The nanobody covered a mostly helical surface of its target, a pectinesterase inhibitor domain-containing protein from the plant family Orobanchaceae. Nonpolar side chains on this surface lay among acidic, basic and amide groups. Every structure and binding effect described here came from computation, and none was measured.

Target sequence: MEHFAPHYFLPIAILFLLTPRSFGDTQSLIVKICHQTSDFGFCQNTFNKHLFNPETDTKGLSQIAVTQTLIHATNTKIFISKAIRSEKDVELQNLYKICEVGYENLVGQFTDANFAFGRGDIRSMLFYVGKCERFVTDCQYVMGNQAPQLDVQNAQNRVLVQMSLFSGQLIG

Starting nanobody (VHH) sequence: QVQLVESGGGLVQAGGSLRLSCAASGFLSSRAYMAWYRQAPGKEREWVAAILWSVDFTKYADSVKGRFTISRDNAKNTVYLQMNSLKPEDTAVYYCYVLQGDYYWGQGTQVTVSA

Folding the sequences together gives this model.
């Protein structure tokens, strides 16, 4: 009765079952991570801007988050160092010095996290990342509203730290 | 590694005074930032006051400015919080905090201000 064609359907079915992770799976992971952060829009935009491959797993997303955090935190540290050198108000200068200690530590912890990630040591990576939101919070507390550009950078670095933590927690 | 031990908490009537101490064991960097935080029941831990370890610089939260004084004795590896004109709203567990190559918390000391 039916002579045709499990063969044609079989290759299609096998290919369909074996298809690589789709773009929708990557976007679902991004949404899951970014809902946990303090700024969903910044989180989503940062991931999508830096996707190397539209099919990116949790390890790839974690690499983006850790790398972007290290870059942004380093830029903020440089901004603070320049502000210290140019600031004439001694009180504000000392507030920047407190922030500098925090960001030196943040950069150091993310440098260690990046090395641990590169070795496949996700437990250590999460330990280093997990310490870092406090360094941003310390700077925010002492500065209050006295440095609007640093306020923006602090908010962004907080999200980037959260992205690194939450993406890393999904690995494995 | 730094270990922090707070002392000097207790019960005091409103308008009274109390002096907290935080003794640090271990090395403190010349760049160390030290602070007091507090946590009232059901609230998030909040920053109270900060001091730099090697520079004469202090900063206070608005809620305690003029009433609280943070100070240090470098020879004793100790930070103090003098709390004057205490209010029931100051009731909390007070935590010592150090930021240098990492951050460290003490276990806290209870301050209770009765009306």
């Amino acid at each position: 009765m039916e002579h045709f064609a499990p063969h044609y359907f079989l290759p299609i079915a096998i290919l369909f079952l074996l298809t690589p992770r789709s773009f929708g799976d990557t976007q679902s992971l991004i949404v899951k991570i970014c809902h946990q952060t303090s700024d969903f829009g910044f989180c989503q935009n940062t991931f999508n801007k830096h996707l190397f491959n539209p099919e990116t797993d949790t390890k790839g997303l974690s690499q983006i988050a850790v790398t972007q955090t290290l870059i942004h935190a380093t830029n903020t540290k440089i901004f603070i160092s320049k502000a210290i050198r140019s600031e004439k108000d001694v009180e504000l200068q000392n507030l920047y010095k407190i922030c500098e200690v925090g960001y030196e530590n943040l950069v150091g912890q993310f440098t260690d996290a990046n090395f641990a990630f590169g070795r496949g040591d996700i437990r250590s990576m999460l330990f280093y990342v997990g310490k870092c939101e406090r360094f941003v919070t310390d700077c925010q507390y002492v500065m209050g509203n006295q440095a609007p550009q640093l306020d923006v950078q602090n908010a962004q670095n907080r999200v980037l730290v959260q992205m690194s933590l939450f993406s890393g927690q999904l690995i494995g | 590694q730094v270990q922090l031990v707070e002392s000097g908490g207790g019960l005091v009537q409103a308008g009274g005074s109390l002096r907290l101490s935080c003794a640090a064991s271990g090395f403190l960097s010349s760049r160390a930032y030290m602070a007091w935080y507090r946590q009232a029941p059901g609230k998030e831990r909040e920053w109270v006051a900060a001091i730099l370890w090697s520079v004469d610089f202090t900063k206070y939260a608005d809620s305690v400015k003029g009433r609280f004084t943070i100070s240090r004795d470098n020879a004793k590896n100790t930070v103090y919080l003098q709390m004057n004109s205490l209010k029931p709203e100051d009731t909390a567990v007070y935590y010592c905090y150090v930021l240098q190559g990492d951050y460290y918390w003490g276990q806290g000391t209870q301050v209770t201000v009765s009306a």

Residues were numbered sequentially along each chain, with no antibody numbering scheme. In the starting model, the binder's CDR1 and CDR2 lay mainly along the target's helical stretch from Glu91 to Glu104. CDR3 reached target Val101, Asn105 and the stretch from Lys131 to Asp138, while framework aromatics met Arg134, Asp138, Tyr141 and Val142. Each round mutated the incumbent, the best design so far, and was compared with it. All mutations were in the binder.

Round 1. Variant p.Arg31Ala + p.Tyr33Asp gave a large loss in predicted affinity. In CDR1, Arg31 had formed salt bridges with target Glu100 and Glu104 and rested against Val101, while Tyr33 had covered target Ile98 and Val142. The variant could not be placed on the target with confidence, so its contacts were unknown. Alanine removed the positive charge, and aspartate put a negative one where a ring had met nonpolar side chains. Either could have done the damage.

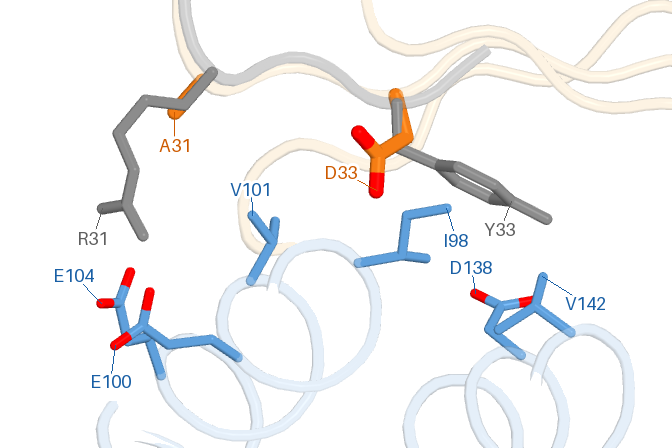
Mutations p.Arg31Ala + p.Tyr33Asp laid onto the earlier design's pose near target Ile98, Glu100, Val101, Glu104 and Val142, with old side chains in gray, new ones in orange and target residues in blue. Only one of the repeated predictions is pictured each time, with dashes for its possible hydrogen bonds; the discussion ignores those that don't recur across predictions.

Round 2. The binder bearing p.Leu52Ile + p.Tyr103Gln was predicted to underperform the incumbent by a wide margin. Leu52 in CDR2 had leaned on target Asn94 and Ile98. Tyr103 in CDR3 had hydrogen-bonded to the backbone of target Lys131 and lain against Lys131, Arg134 and Phe135. No reliable binding mode emerged. Isoleucine branches closer to the backbone than leucine, and glutamine lacks tyrosine's broad face, but the two effects could not be separated.

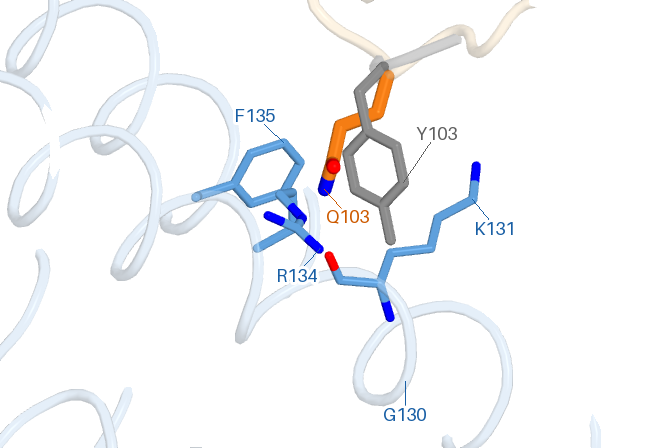
Mutation p.Tyr103Gln laid onto the earlier design's pose, beside target Lys131, Arg134 and Phe135.

Round 3. The p.Tyr103Ile variant's affinity for the target was estimated to be lower than the incumbent's. Its placement was uncertain as well. Isoleucine kept nonpolar bulk, but its side chain could neither form a hydrogen bond nor pair with a charge. Beside target Lys131 and Arg134, hydrophobicity alone was apparently a poor substitute for tyrosine.

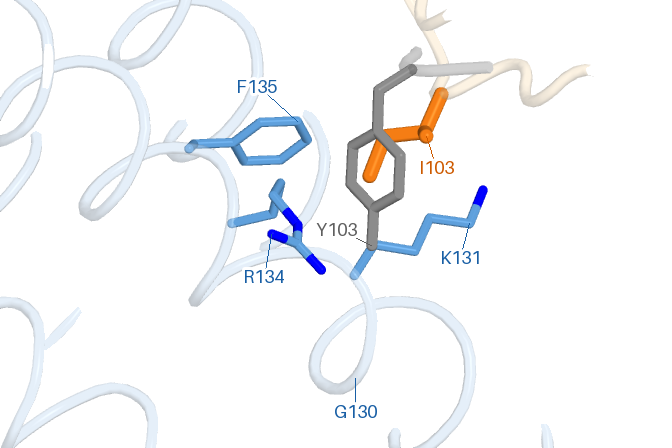
Mutation p.Tyr103Ile beside target Lys131, Arg134 and Phe135.

Round 4. Mutant p.Arg31Val was classified as affinity-reducing in the prediction. The model did not settle on a dependable pose. Valine might in principle have kept a nonpolar contact with target Val101, but it had no charge to offer Glu100 and Glu104. With Tyr33 untouched this time, the result showed that Arg31 mattered in its own right, probably through its salt bridges.

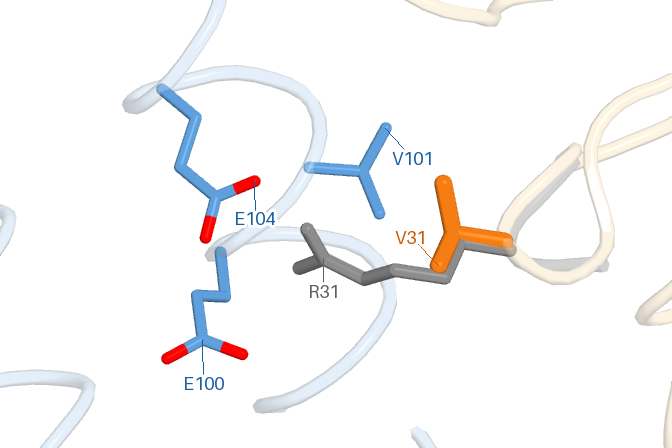
Mutation p.Arg31Val laid onto the earlier design's pose, near target Glu100, Val101 and Glu104.

Round 5. When p.Gly101Pro + p.Tyr103Phe was introduced, modelled binding weakened sharply. Binder Gly101 in CDR3 had only grazed target Asn105, and Tyr103 had held its hydrogen bond to the backbone of target Lys131. The variant's contacts could not be read reliably. Phenylalanine kept the ring and dropped the hydroxyl, while proline restricted the backbone where glycine had left it flexible. A lost polar contact, a distorted loop or both could have been responsible.

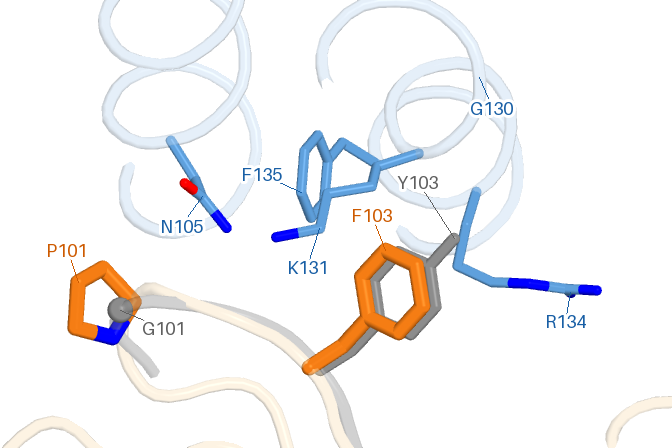
Mutations p.Gly101Pro + p.Tyr103Phe near target Asn105, Lys131, Arg134 and Phe135.

Round 6. For variant p.Leu52Phe, the computed result was a large loss of affinity. Leu52 had fitted against target Asn94 and Ile98, and with phenylalanine there the complex had no trustworthy geometry. The residue remained hydrophobic, so shape seemed the likelier problem. A larger, rigid ring may not have fitted where leucine met the helix.

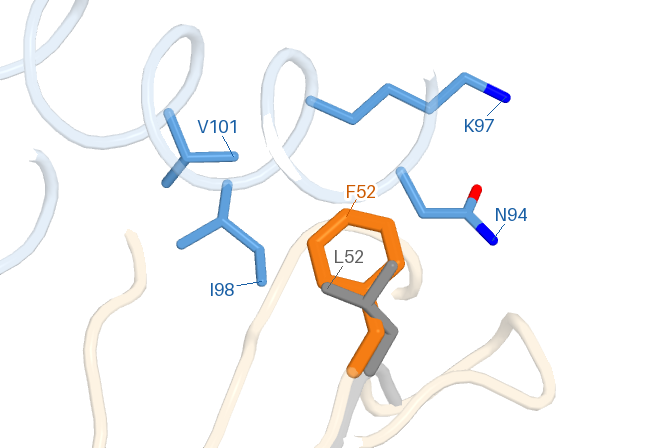
Mutation p.Leu52Phe among target Asn94, Lys97, Ile98 and Val101.

Round 7. The binder bearing p.Tyr97Arg fell far short of the incumbent in predicted binding. Tyr97 in CDR3 had lain against target Arg134 and Asp138 and hydrogen-bonded to the latter. Arginine could in principle have paired with Asp138, but no convincing complex was found. It removed an aromatic face and brought a positive charge close to target Arg134, which may have outweighed any attraction to the aspartate.

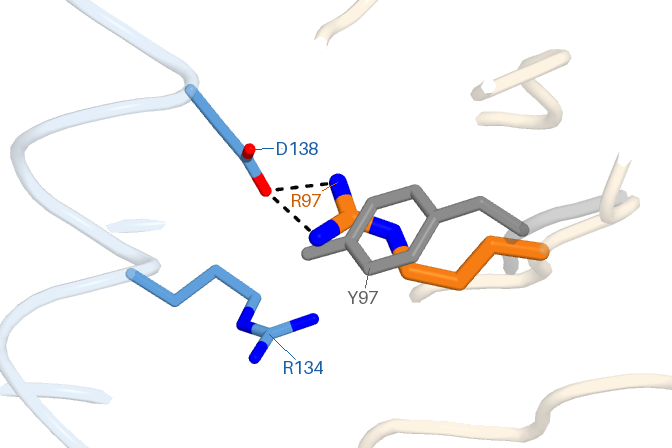
Mutation p.Tyr97Arg beside target Arg134 and Asp138.

Round 8. The affinity of p.Leu99Trp was estimated to be far below that of the incumbent. Leu99 in CDR3 had nestled against target Val101 and Phe135, a nonpolar spot between the two helical stretches. The tryptophan variant could not be positioned with any certainty. Its indole was plausibly too large for that space and may have held the surrounding loop away from the target.

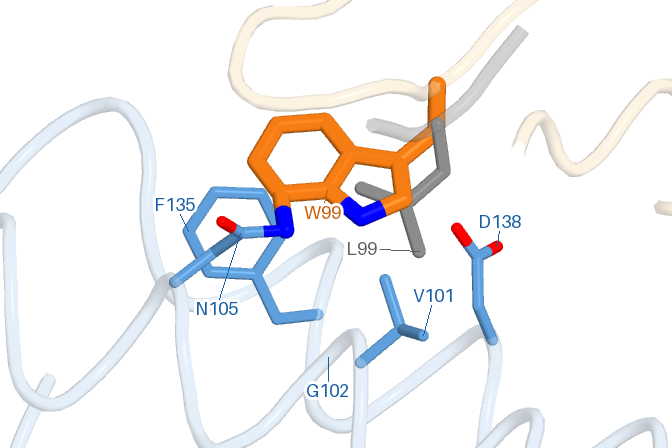
Mutation p.Leu99Trp among target Val101, Gly102, Asn105, Phe135 and Asp138.

Round 9. The prediction classified mutant p.Gly101Asn as affinity-enhancing, and it became the incumbent. Binder Asn101 made only glancing contact with target Asn105, as the glycine had. The visible change lay nearby, where binder Leu99 gained a contact with target Asp138. Asparagine tolerates many of the turn conformations that glycine adopts, so it may have settled CDR3 into a slightly different position. Its own contacts did not explain the gain.

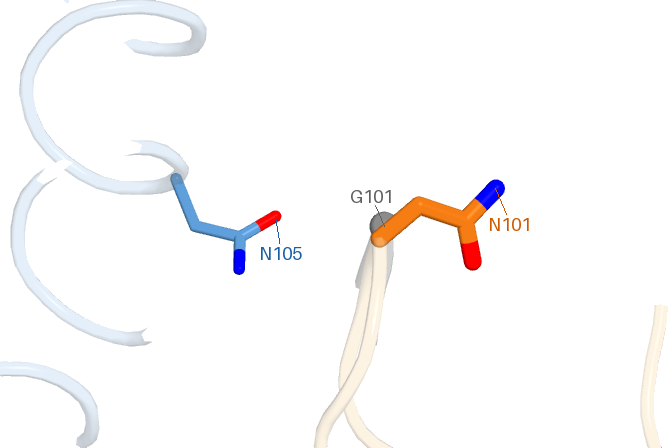
Mutation p.Gly101Asn beside target Asn105.

Round 10. When p.Tyr97Arg was introduced into the new incumbent, which carried Asn101, binding was predicted to weaken greatly. Once again there was no dependable pose to compare with the tyrosine's contacts at target Arg134 and Asp138. The same result on both backgrounds supported the inference that this mixed-charge spot suited a neutral aromatic residue better than a cation.

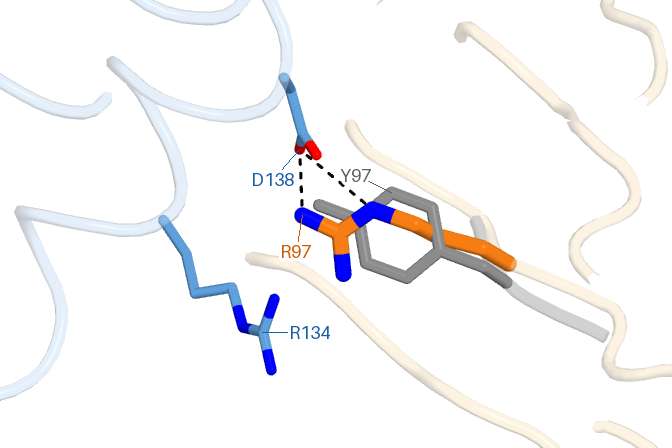
Mutation p.Tyr97Arg in the Asn101 background, with target Arg134 and Asp138.

Round 11. Variant p.Arg31Phe returned a large loss in predicted affinity. Its position on the target was left unresolved. Phenylalanine supplied much more bulk than valine had, yet it was equally unable to form salt bridges with target Glu100 and Glu104. Together the two single mutants suggested that charge, more than nonpolar surface, was what Arg31 contributed.

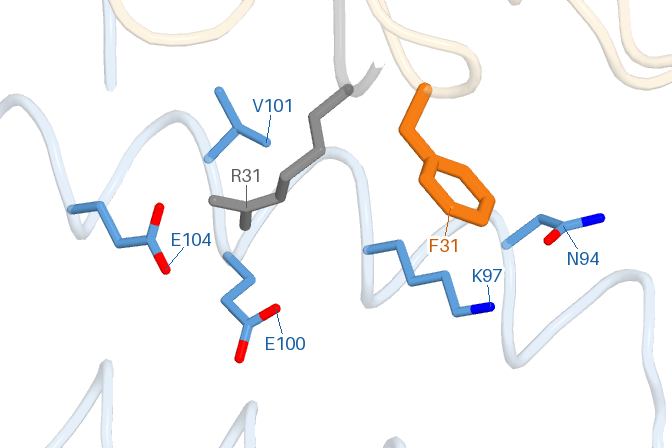
Mutation p.Arg31Phe near target Lys97, Glu100, Val101 and Glu104.

Round 12. The binder bearing p.Phe57Tyr was computed to bind far less well than the incumbent. Phe57 in CDR2 had spread across target Glu91, Asn94, Leu95 and Ile98. Tyrosine kept all of these contacts and added a hydrogen bond to Glu91, while binder Leu52 lost its contact with target Asn94. The contacts did not account for so large a drop. The hydroxyl may have been costly to desolvate or may have nudged CDR2, but in either case a new hydrogen bond did not guarantee a better design.

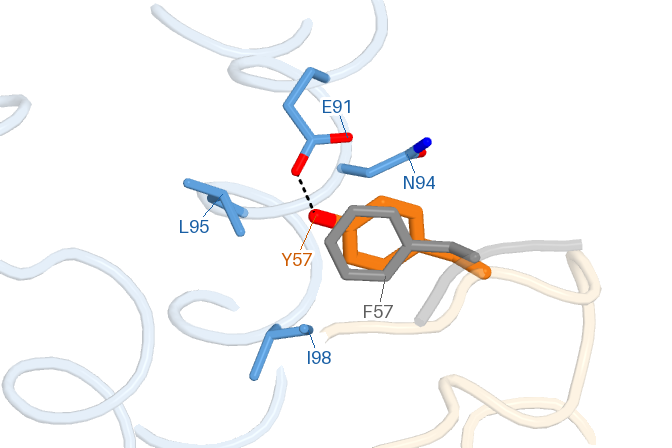
Mutation p.Phe57Tyr against target Glu91, Asn94, Leu95 and Ile98.

Round 13. The affinity of the p.Phe57Val + p.Asp102Gly variant was estimated to be lower than the incumbent's. Val57 reached only target Asn94, giving up the ring's contacts with Glu91, Leu95 and Ile98. In CDR3, Asp102 had formed a salt bridge with target Lys131, whereas Gly102 made a backbone hydrogen bond to target Asn105. That bond apparently did not make up for the lost nonpolar cover and charge pair, though the share of each mutation was unknown.

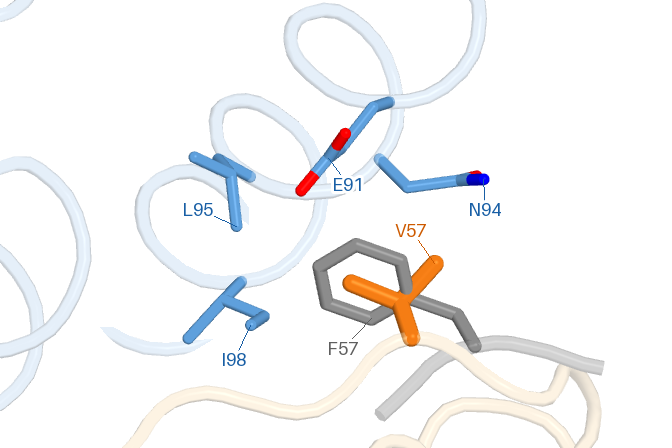
Mutation p.Phe57Val near target Glu91, Asn94, Leu95 and Ile98.

Round 14. Mutant p.Val55Thr + p.Tyr103Asp was classed as affinity-enhancing by the calculation and replaced the incumbent, with Asn101 retained. Val55 in CDR2 had only brushed target Asn94. Threonine, similar in shape but carrying a hydroxyl, sat against Asn94 and hydrogen-bonded to it. Asp103 gave up the tyrosine's backbone hydrogen bond and ring contacts and formed a salt bridge with target Lys131.

The rest of the interface shifted too. Binder Tyr33 gained target Val101 and lost Val142, Tyr37 traded Tyr141 for Arg134, and Leu52 traded Asn94 for Lys97. Unlike the glutamine, isoleucine and phenylalanine tried earlier at position 103, aspartate complemented the basic patch, which may have compensated for the missing ring. Neither mutation was tried alone, however, so the credit belonged to the pair.

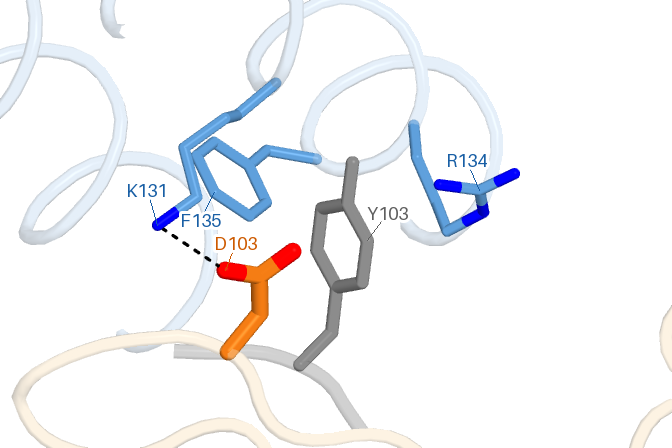
Mutation p.Tyr103Asp beside target Lys131, Arg134 and Phe135.

Round 15. With p.Tyr33Trp + p.Phe57Thr introduced, binding was expected to become much weaker. In the incumbent, Tyr33 had contacted target Ile98, Val101 and Asp138, and Phe57 still covered Glu91, Asn94, Leu95 and Ile98. The variant yielded no reliable arrangement. Tryptophan may have crowded one site, and the small, polar threonine may have left the other uncovered. Both original rings touched target Ile98, so its surroundings were probably disturbed, but neither mutation could be singled out.

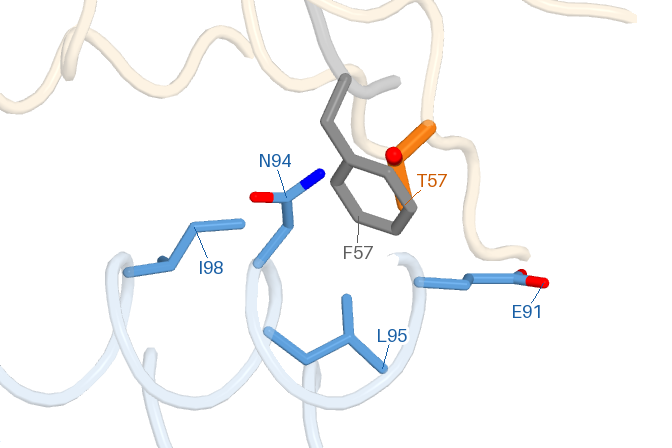
Mutation p.Phe57Thr near target Glu91, Asn94, Leu95 and Ile98.

Round 16. Variant p.Trp53Ala gave a gain in predicted affinity and became the incumbent, keeping Thr55, Asn101 and Asp103. Neither tryptophan nor alanine at this CDR2 position made a persistent contact with the target, so the contacts offered no explanation. Removing a bulky side chain next to Leu52 might have let the loop sit more comfortably, but this remained conjecture.

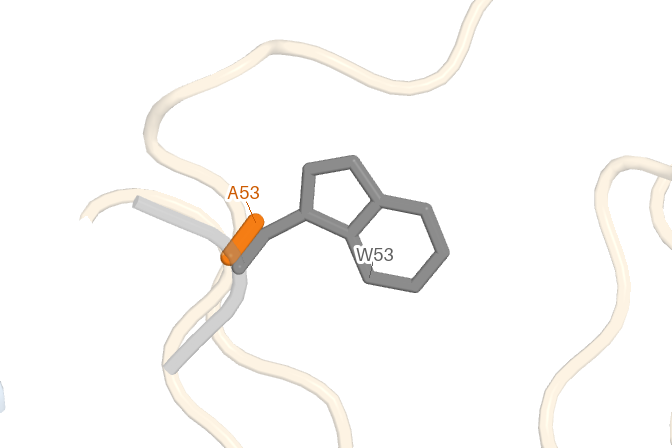
Mutation p.Trp53Ala, with no target residue close enough to be drawn.

Round 17. The binder bearing p.Arg31Tyr + p.Leu99Ala was predicted to perform far worse than the incumbent. Arg31 had bridged to target Glu100 and Glu104, whereas Tyr31 found no stable partner. Leu99 had pressed against target Val101, Asn105 and Phe135, whereas Ala99 merely skimmed Val101 and Asn105. Elsewhere, binder Tyr37 gained a hydrogen bond to target Arg134, but Thr55 no longer sat snugly against target Asn94, and Gln100 lost its backbone hydrogen bond to target Asn105. Losing a charged anchor and a nonpolar one together probably loosened the interface, in proportions this round could not resolve.

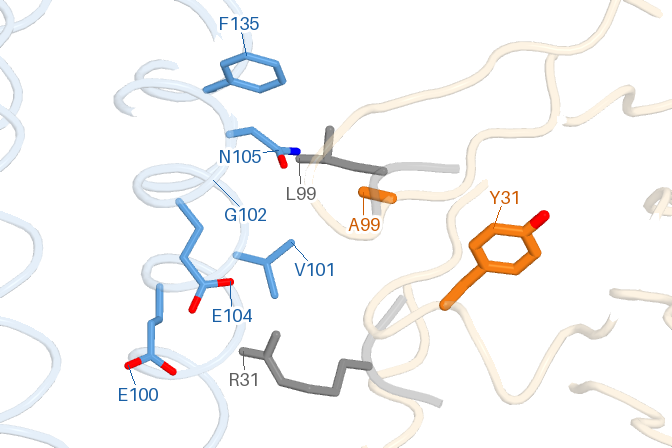
Mutations p.Arg31Tyr + p.Leu99Ala near target Glu100, Val101, Glu104, Asn105 and Phe135.

The best design overall came from round 16 and carried p.Trp53Ala + p.Val55Thr + p.Gly101Asn + p.Tyr103Asp. It was predicted to bind far better than the starting nanobody, and its interface was modelled with confidence.

Final sequence: QVQLVESGGGLVQAGGSLRLSCAASGFLSSRAYMAWYRQAPGKEREWVAAILASTDFTKYADSVKGRFTISRDNAKNTVYLQMNSLKPEDTAVYYCYVLQNDDYWGQGTQVTVSA

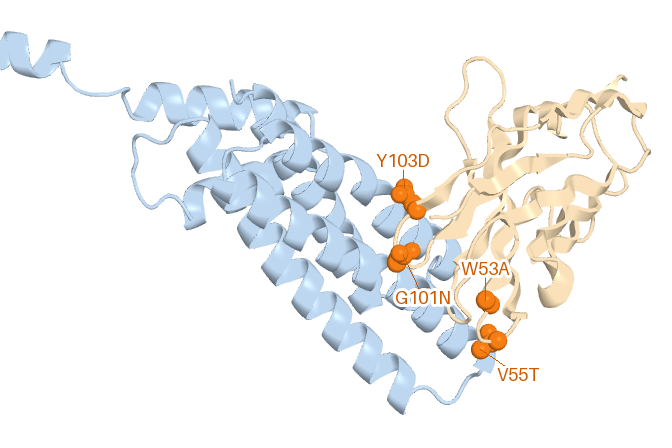
The whole final complex, with the target in pale blue, the binder in pale orange and the side chains that differ from the start as orange spheres.

The predictions favored a binder with closely fitted nonpolar side chains in the middle of the site and complementary charges at its edges. On the acidic side, they favored Arg31 against target Glu100 and Glu104. On the basic side, the best model paired both Asp102 and Asp103 with target Lys131, and Asp102 also hydrogen-bonded to target Gln109. In between, the preferred residues were Leu99 against target Val101, Asn105 and Phe135, Leu52 against Lys97 and Ile98, Phe57 across Glu91, Asn94, Leu95 and Ile98, and Tyr97 against Arg134. Binder Tyr33 covered target Ile98 and Val101 and was replaced only in double mutants, both of which fared poorly.

At the margins, the predictions favored a small hydroxyl-bearing residue at binder position 55 for target Asn94, although Thr55 was tested only with Asp103. They also favored asparagine at 101 and alanine at 53, for reasons the contacts left open. Binder Tyr37, Trp47, Lys59, Gln100 and Trp105 completed the modelled interface but were never varied. The changes to avoid, on this computed evidence, were an uncharged residue at 31, a larger ring in place of Leu52 or Leu99, arginine at 97, tyrosine at 57 and isoleucine at 103. Shrinking Phe57 or Leu99 was also disfavored, though only ever in combination with another mutation.